# Swapping side chains on a minibinder for an Rrf2 regulator

The target is a bacterial Rrf2 family transcriptional regulator.

Target sequence: MHLTRFSDISLRALMLLSSTDGGRVSTAELARRLHVSRDHLMKSLQALADLGLVEGTRGRGGGFTLAEGGAGMRLGTLVRALEPNVALAECFLPASTCPLTGHCRLAGALEDAAEAFFAALDRHTIADLRPESRTLVQLGGNRVGPHH

Starting minibinder: MLKRKDIDLKKGRRARVYYTEDGDVVYVEFIVDGTKVVLDARPERDPRNPNIMRVDMYFEVNGRRYFLDIWAWTKDGEIKALAIIIVESYYRRR

Modelled complex:
């Protein structure tokens, strides 16, 4: 199991924004730091804005900030929002052709494992994942936020 | 008296949350699988950040099981940011 590229971009964007001391980061700067296309990044930022986690401003000096309190979202909640169709096996998918669908003890065990996976993620918030200062240098090469 | 907030969800869905003067969501109303659902929420505050409120619960509609997860950031009794996640559980517990 691994997260989609969409979720990976979304999580990385949140980590960068959560490391900012309230600073606004332009879409171009986020795309540069994350090494992703603007198109993919904008899809992620729109989804995060729809969740109330980021705020965008147009025009000169525009960009994105982490919404107040947004770093407090638990990871399990965030991953559920970004990956609504995450399944541990094909029998979890809506189009499953497994003849045991609905009757399988393996499916029950996998559901228990999925619940444990999200419970473990929920022990962490977005803020808990903020990179250390030297990691931020590697991610972007510069300080994030409004200060130099 | 409960405060009310309407929110647009993905895929054209809407939800209505009812919350207390302290920002605790106690009722959630939405449509899923063609059925109007009204749930008694059980809000809890994050012990590390009391401004963070969460609801997570299972519910059933038409024999299908769902998981509701609500995250809210509150301040001064107002909900400042709100995420509502409704996903179908692929298996029903018996």
């Amino acid at each position: 199991m691994h997260l989609t590229r969409f979720s990976d971009i979304s999580l990385r964007a949140l980590m960068l924004l959560s490391s900012t001391d309230g600073g606004r980061v332009s879409t171009a700067e986020l795309a540069r730091r994350l090494h992703v296309s603007r198109d993919h990044l904008m899809k992620s930022l729109q989804a995060l804005a729809d969740l109330g986690l980021v705020e965008g401003t147009r025009g000169r000096g525009g960009g994105f900030t982490l919404a107040e309190g947004g770093a407090g979202m638990r990871l399990g909640t965030l991953v559920r929002a970004l990956e609504p169709n995450v399944a541990l096996a094909e029998c979890f998918l809506p189009a499953s052709t497994c003849p045991l669908t609905g009757h399988c003890r393996l499916a029950g065990a996998l559901e228990d494992a999925a619940e444990a996976f999200f419970a473990a993620l929920d022990r962490h918030t977005i803020a808990d994942l903020r990179p250390e200062s030297r990691t931020l240098v590697q991610l972007g090469g510069n300080r994030v936020g409004p200060h130099h | 008296m409960l405060k009310r907030k309407d929110i647009d969800l993905k895929k054209g869905r809407r939800a209505r949350v009812y919350y207390t003067e302290d920002g605790d969501v106690v009722y959630v109303e939405f449509i899923v699988d063609g059925t109007k659902v009204v749930l008694d929420a059980r809000p809890e505050r994050d012990p590390r950040n009391p401004n963070i409120m969460r609801v997570d619960m299972y519910f059933e509609v038409n024999g299908r099981r769902y998981f509701l997860d609500i995250w809210a950031w509150t301040k001064d009794g107002e909900i400042k940011a709100l995420a509502i996640i409704i996903v179908e559980s692929y298996y029903r517990r018996r």

Every structure here is a computed model, and every binding outcome is a prediction rather than a measurement.

## 1. Tyr58→Pro/Ala83→Leu

On binder strand 5, Tyr58 hydrogen-bonds to the target's Glu115. On strand 7, Ala83 grazes target Leu51 and Met73. Do these swaps weaken binding?

Prediction: Yes, this candidate is weaker, so the starting design remains the parent sequence.

No reliable pose emerges. Proline cannot donate tyrosine's hydrogen bond and tends to disrupt strands, while leucine may crowd its neighbors. Either could be responsible.

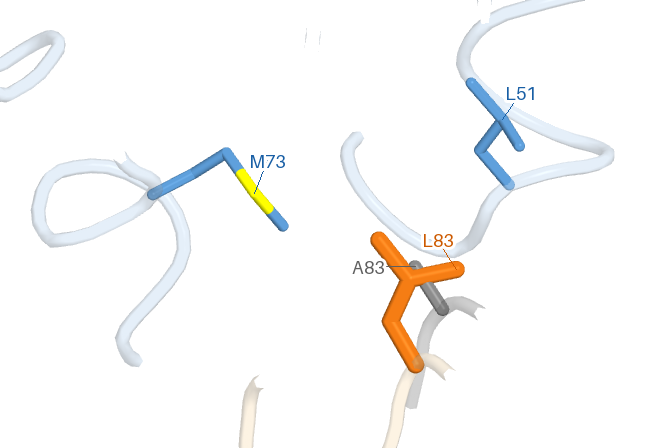
Ala83→Leu beside target Leu51 and Met73, with the old side chain gray, the new one orange and target residues blue. Each close-up shows one of several predicted models, with close polar atoms joined by dashes; some don't hold up in repeat predictions, and the text doesn't count them.

## 2. Arg54→Lys/Tyr58→Arg/Ser89→Val

The binder's Arg54, on strand 5, rests against target Arg74 and forms a salt bridge with Asp122. Tyr58 and strand 7's Ser89 hydrogen-bond to target Glu115 and Glu111, respectively. Does this candidate stick better?

Prediction: No, it binds worse.

The model cannot place it with confidence. Three polar contacts change at once, so no single swap can be blamed.

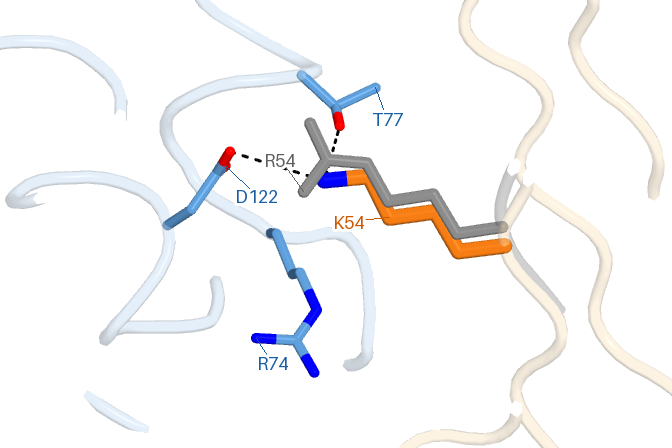
Arg54→Lys with target Arg74, Thr77 and Asp122.

## 3. Asp56→Lys/Ala81→Asn

The binder's Asp56, on strand 5, has no lasting target contact, and its Ala81, on strand 7, only brushes target Gly52. Does this pair give the target a stronger partner?

Prediction: Yes, a far stronger one, which becomes the parent sequence.

Lys56 forms a salt bridge with target Asp122, and Asn81 hydrogen-bonds to the backbone of target Gly52. Reversing a charge near an acid and offering an amide to the backbone both plausibly help, though their shares are unknown.

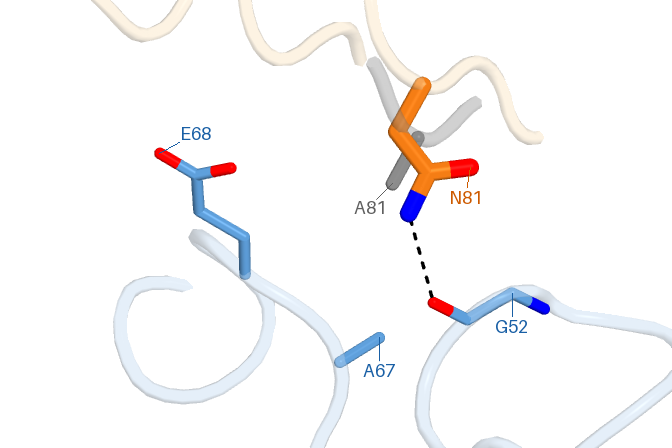
Ala81→Asn with target Gly52, Ala67 and Glu68.

## 4. Asn81→Asp/Ala83→Leu

The binder's Asn81 holds that new backbone hydrogen bond, while Ala83 lightly touches target Leu51 and Met73. Is this candidate a weaker binder?

Prediction: Yes, much weaker.

Its pose is uncertain. Aspartate lacks asparagine's hydrogen-bond donor and brings negative charge near target Glu68. Leu83 now appears in two candidates without a reliable pose, hinting at limited room.

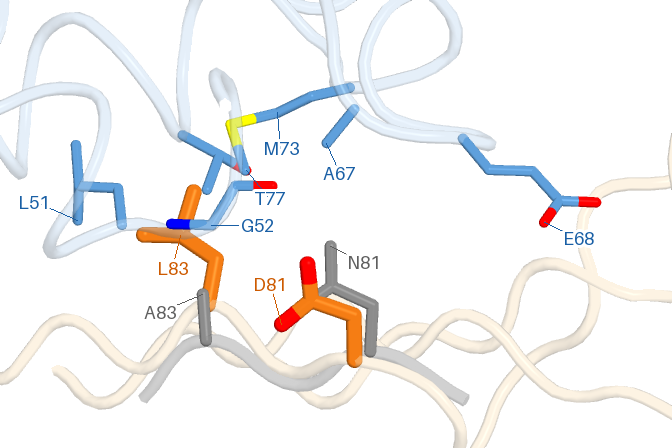
Asn81→Asp/Ala83→Leu laid onto the parent's pose, near target Leu51, Gly52, Glu68 and Met73.

## 5. Arg48→Ala/Phe67→Met

Arg48, in a binder loop, pairs with target Asp128 despite lying near positively charged Arg74. The binder's Phe67, on strand 6, rests on target Arg80. Do these swaps improve binding?

Prediction: No, they make it far worse.

Met67 still meets Arg80, but Ala48 makes no stable contact. The binder shifts, and its Lys56 loses Asp122 and approaches Arg80. Arg48 may be an anchor, although losing the flat ring at 67 could also matter.

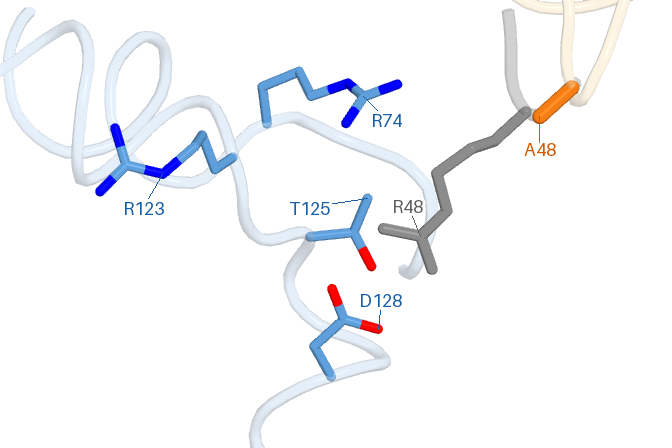
Arg48→Ala with target Arg74, Arg123, Thr125 and Asp128.

## 6. Asp69→Leu/Trp71→Gln

On binder strand 6, Asp69 hydrogen-bonds to target Thr77, and Trp71 covers target Gly69, Gly70 and Met73. Is this a stronger partner than the parent sequence?

Prediction: No, a considerably weaker one.

Leu69 touches Met73 and Thr77 without a hydrogen bond, and Gln71 keeps only Met73. The pose moves, and binder Arg54 loses target Thr77 and Asp122. Glycines leave backbone exposed, which a broad ring probably covers better than glutamine does.

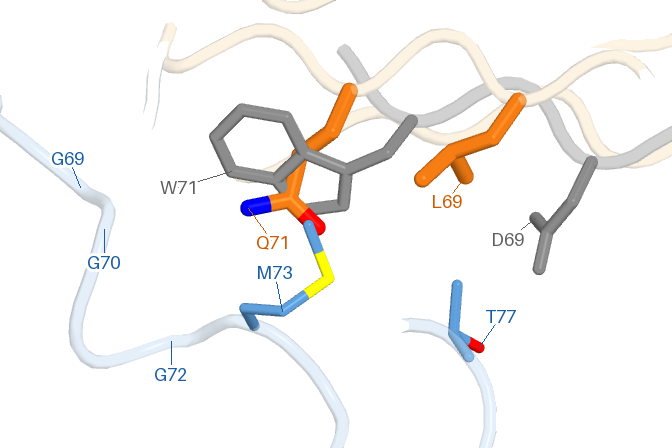
Asp69→Leu/Trp71→Gln with target Gly69, Gly70, Met73 and Thr77.

## 7. Asp69→Tyr/Tyr91→Arg

The binder's Asp69 bonds to target Thr77, while Tyr91, on strand 7, lies against target Glu111 and Ala114. Does this combination loosen binding?

Prediction: Yes, the candidate is weaker.

Tyr69 preserves the Thr77 hydrogen bond, but Arg91 only skims target Phe92 and Glu111. Binder Arg54 and Lys56 both lose their salt bridges to target Asp122, which may explain the decline.

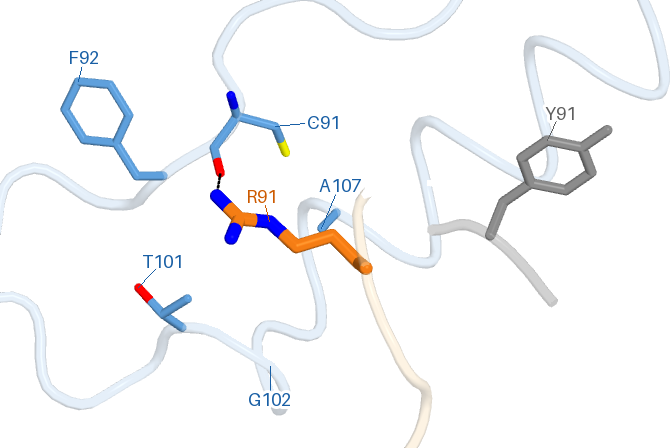
Tyr91→Arg near target Cys91, Phe92, Thr101 and Ala107, with the old binder laid onto the new pose.

## 8. Trp73→Tyr/Tyr90→Arg

Trp73, on binder strand 6, sits against target Glu68 and Gly69. Tyr90, on strand 7, contacts the target's loop residues Phe92 and Pro94. Does this candidate hold on better?

Prediction: Yes, binding improves, and this becomes the parent sequence.

Tyr73 keeps both neighbors, and Arg90 keeps Pro94. Elsewhere, binder Tyr58 settles against target Glu115, and Ser89 hydrogen-bonds to target Glu111. The benefit may be indirect, since the swapped residues' own contacts do not explain it.

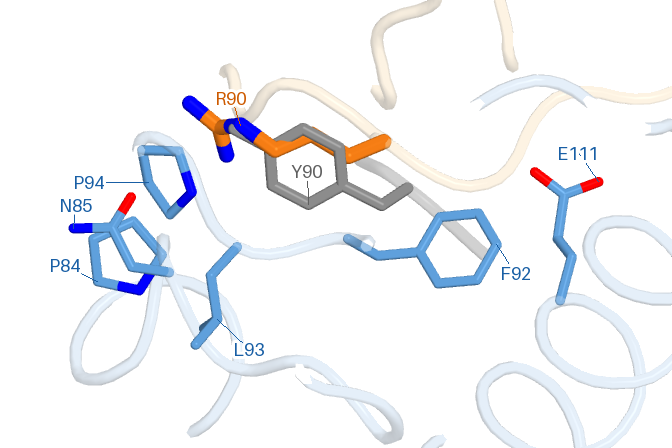
Tyr90→Arg with target Phe92, Leu93, Pro94 and Glu111.

## 9. Arg54→Leu/Arg93→Pro

The binder's Arg54 now links target Thr77 and Asp122, while Arg93, in a loop near the binder's end, has no regular contact. Does the target gain a stronger partner?

Prediction: No, a weaker one.

Leu54 leans on target Arg74 and Pro93 on target Gly102. Binder Lys56 picks up Thr77 but sits near the like charge of target Arg80. The added packing probably cannot replace Arg54's hydrogen bond and salt bridge.

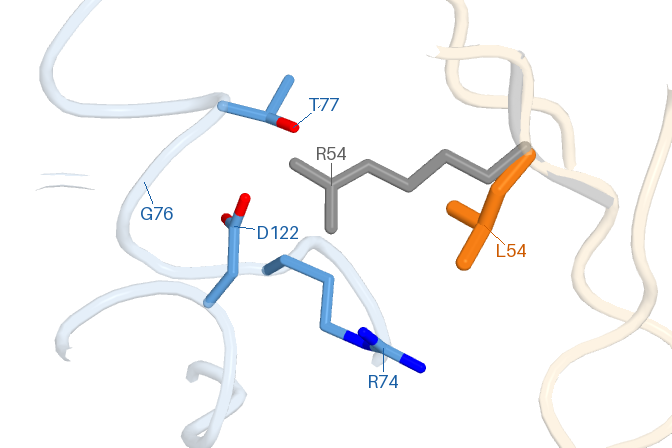
Arg54→Leu with target Arg74, Gly76, Thr77 and Asp122.

## 10. Asn81→Leu/Ala83→Trp

In the current parent, Asn81 hydrogen-bonds to the backbone of target Glu68, and Ala83 rests on target Leu51. Do these swaps make a weaker binder?

Prediction: Yes, by a wide margin.

No dependable pose is found. Leucine's side chain cannot hydrogen-bond, and tryptophan may overfill the space beside Leu51. Both ideas fit the earlier results at these positions.

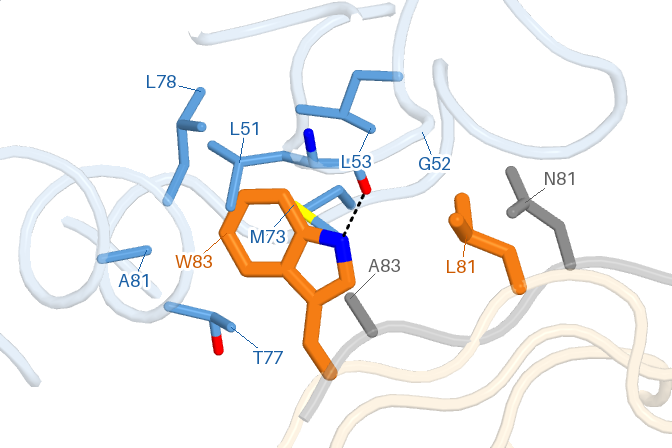
Asn81→Leu/Ala83→Trp with target Leu51, Gly52, Met73 and Thr77.

## 11. Ile85→Val/Glu88→Phe/Ser89→Val

Along binder strand 7, Ile85 touches target Leu51, Arg80 and Ala81, Glu88 has no consistent contact, and Ser89 hydrogen-bonds to target Glu111. Does this trio improve binding?

Prediction: Yes, it binds better and becomes the parent sequence.

Phe88 nestles against target Phe92, Leu93 and Pro94. Val85 keeps Arg80 and Ala81, and Val89 lies against Glu111. Binder Lys10 and Asp69 gain salt bridges to target Asp50 and Arg80, respectively. Covering the hydrophobic loop with a ring is a likely contributor, though it is not tested alone. Val89 also appears in candidate 2, so its effect there cannot be read from that outcome.

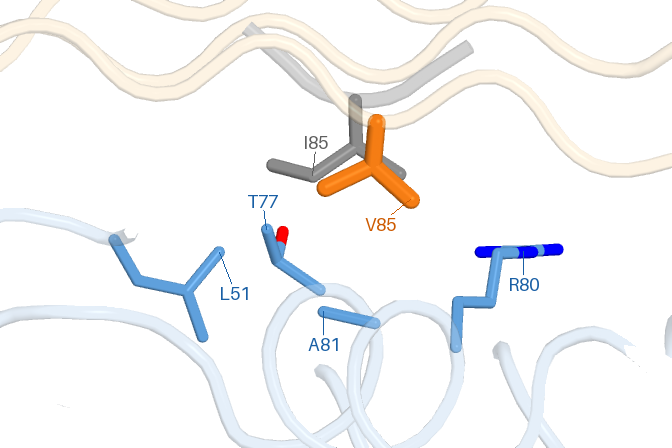
Ile85→Val with target Leu51, Thr77, Arg80 and Ala81.

## 12. Tyr73→Lys/Val87→Tyr

The binder's Tyr73 covers target Glu68 and Gly69 and hydrogen-bonds to Glu68. Val87, on strand 7, meets target Arg80 and Pro84. Is this candidate the stronger partner?

Prediction: No, it is far weaker.

The model finds no convincing placement. Lysine could pair with Glu68 but lacks the flat face that tryptophan and tyrosine share, and Tyr87 may be too bulky.

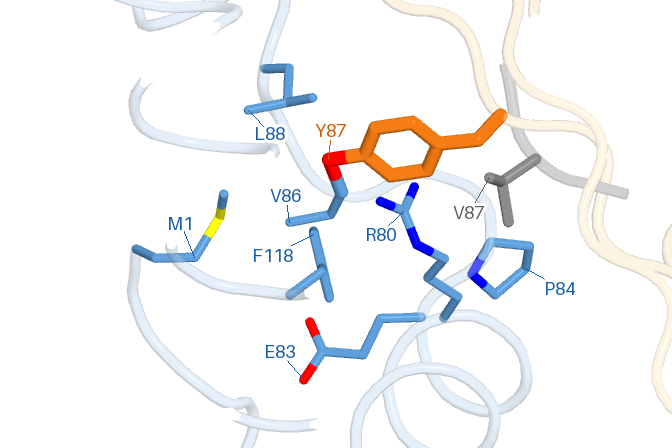
Val87→Tyr with target Arg80, Glu83, Pro84 and Phe118.

## 13. Lys11→Glu/Ala83→Val

Lys11, in a binder loop, makes no lasting contact, while Ala83 touches target Leu51. Does this pair weaken binding?

Prediction: Not weaker, just about equivalent, so the parent sequence stays.

Glu11 remains unengaged, and Val83 reaches target Met73 as well as Leu51. Binder Lys10 loses its bridge to target Asp50. Position 83 seems to tolerate a modest increase in size.

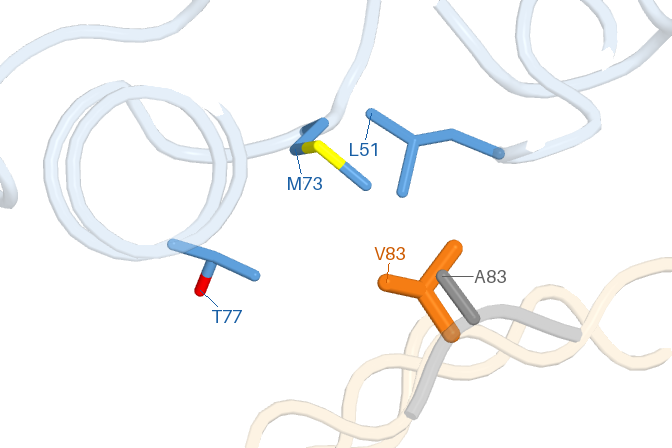
Ala83→Val with target Leu51, Met73 and Thr77.

## 14. Arg16→Ser/Lys36→Arg

The binder's Arg16 and Lys36 sit on strands 2 and 4, with no stable target contacts. Does this candidate stick better?

Prediction: No, binding stays roughly where it is, and the parent sequence is kept.

Neither new residue engages the target, which probably explains the tie. Binder Tyr58 regains its hydrogen bond to target Glu115 without evident benefit.

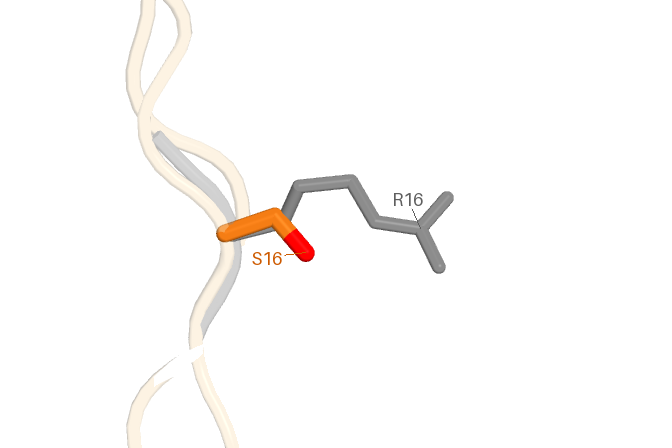
Arg16→Ser, with no target residue close enough to draw.

## 15. Tyr58→Trp/Arg65→Trp/Asp69→Glu

The binder's Tyr58 rests on target Glu115, and Arg65, on strand 6, forms a salt bridge with target Glu111. Asp69 engages target Thr77 and Arg80. Do these swaps give the target a stronger partner?

Prediction: No, a much weaker one.

Trp58 hardly reaches Glu115, and Trp65 has no steady contact. Glu69 keeps both partners but approaches the negative charge of target Asp122. A lost salt bridge, poorer packing and new repulsion may all contribute.

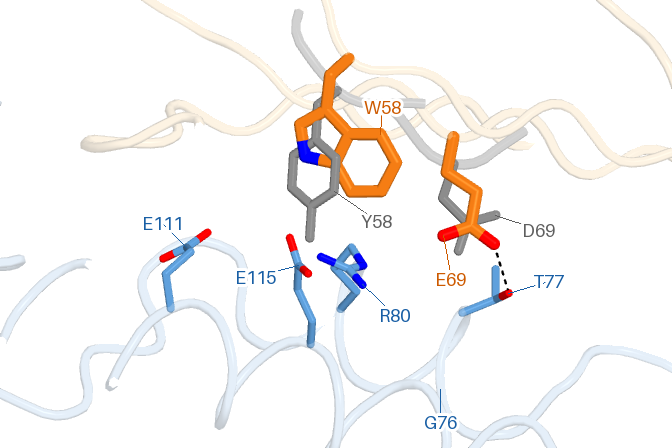
Tyr58→Trp/Asp69→Glu with target Thr77, Arg80, Glu111 and Glu115.

## What this target wants

Candidate 11 is the best design, with a confidently modeled interface and far better predicted binding than the start. It carries Asp56→Lys/Trp73→Tyr/Ala81→Asn/Ile85→Val/Glu88→Phe/Ser89→Val/Tyr90→Arg.

Final minibinder: MLKRKDIDLKKGRRARVYYTEDGDVVYVEFIVDGTKVVLDARPERDPRNPNIMRVKMYFEVNGRRYFLDIWAYTKDGEIKNLAIVIVFVRYRRR

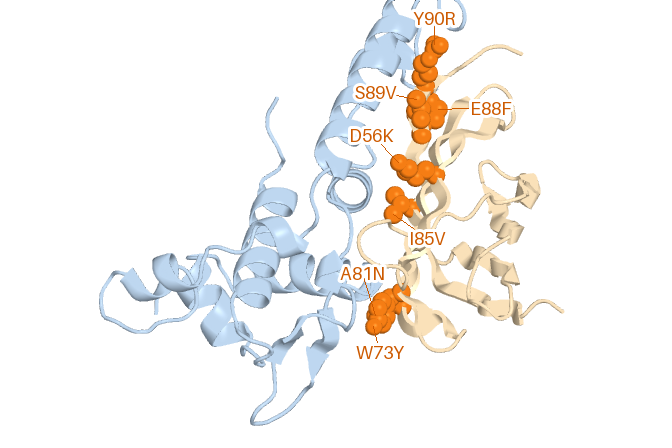
The whole final complex, with the target pale blue, the binder pale orange and side chains that differ from the start as orange spheres.

Swaps always come in groups here, so preferences at single positions are inferences.

The predictions favor matched charges. Binder Arg54 and Lys56 pair with target Asp122, Arg48 with Asp128, Arg65 and Arg90 with Glu111, and Lys75 with Glu68. Binder Asp46 answers target Arg74, while the short Asp69 reaches target Thr77 and Arg80.

They also favor flat rings: binder Trp71 and Tyr73 over the target's Glu68–Gly70 stretch, Phe67 on Arg80, Tyr58 on Glu115, and Phe88 on the Phe92–Pro94 loop. Binder strand 7 otherwise suits a hydrogen-bonding amide at 81, alanine or valine at 83, and compact valines at 85, 87 and 89.

On the binder, the predictions argue against bulky residues at 83 or 87, removing the rings at 71 or 73, replacing Asn81 or Asp69, and giving up the arginines that pair with the target's acids.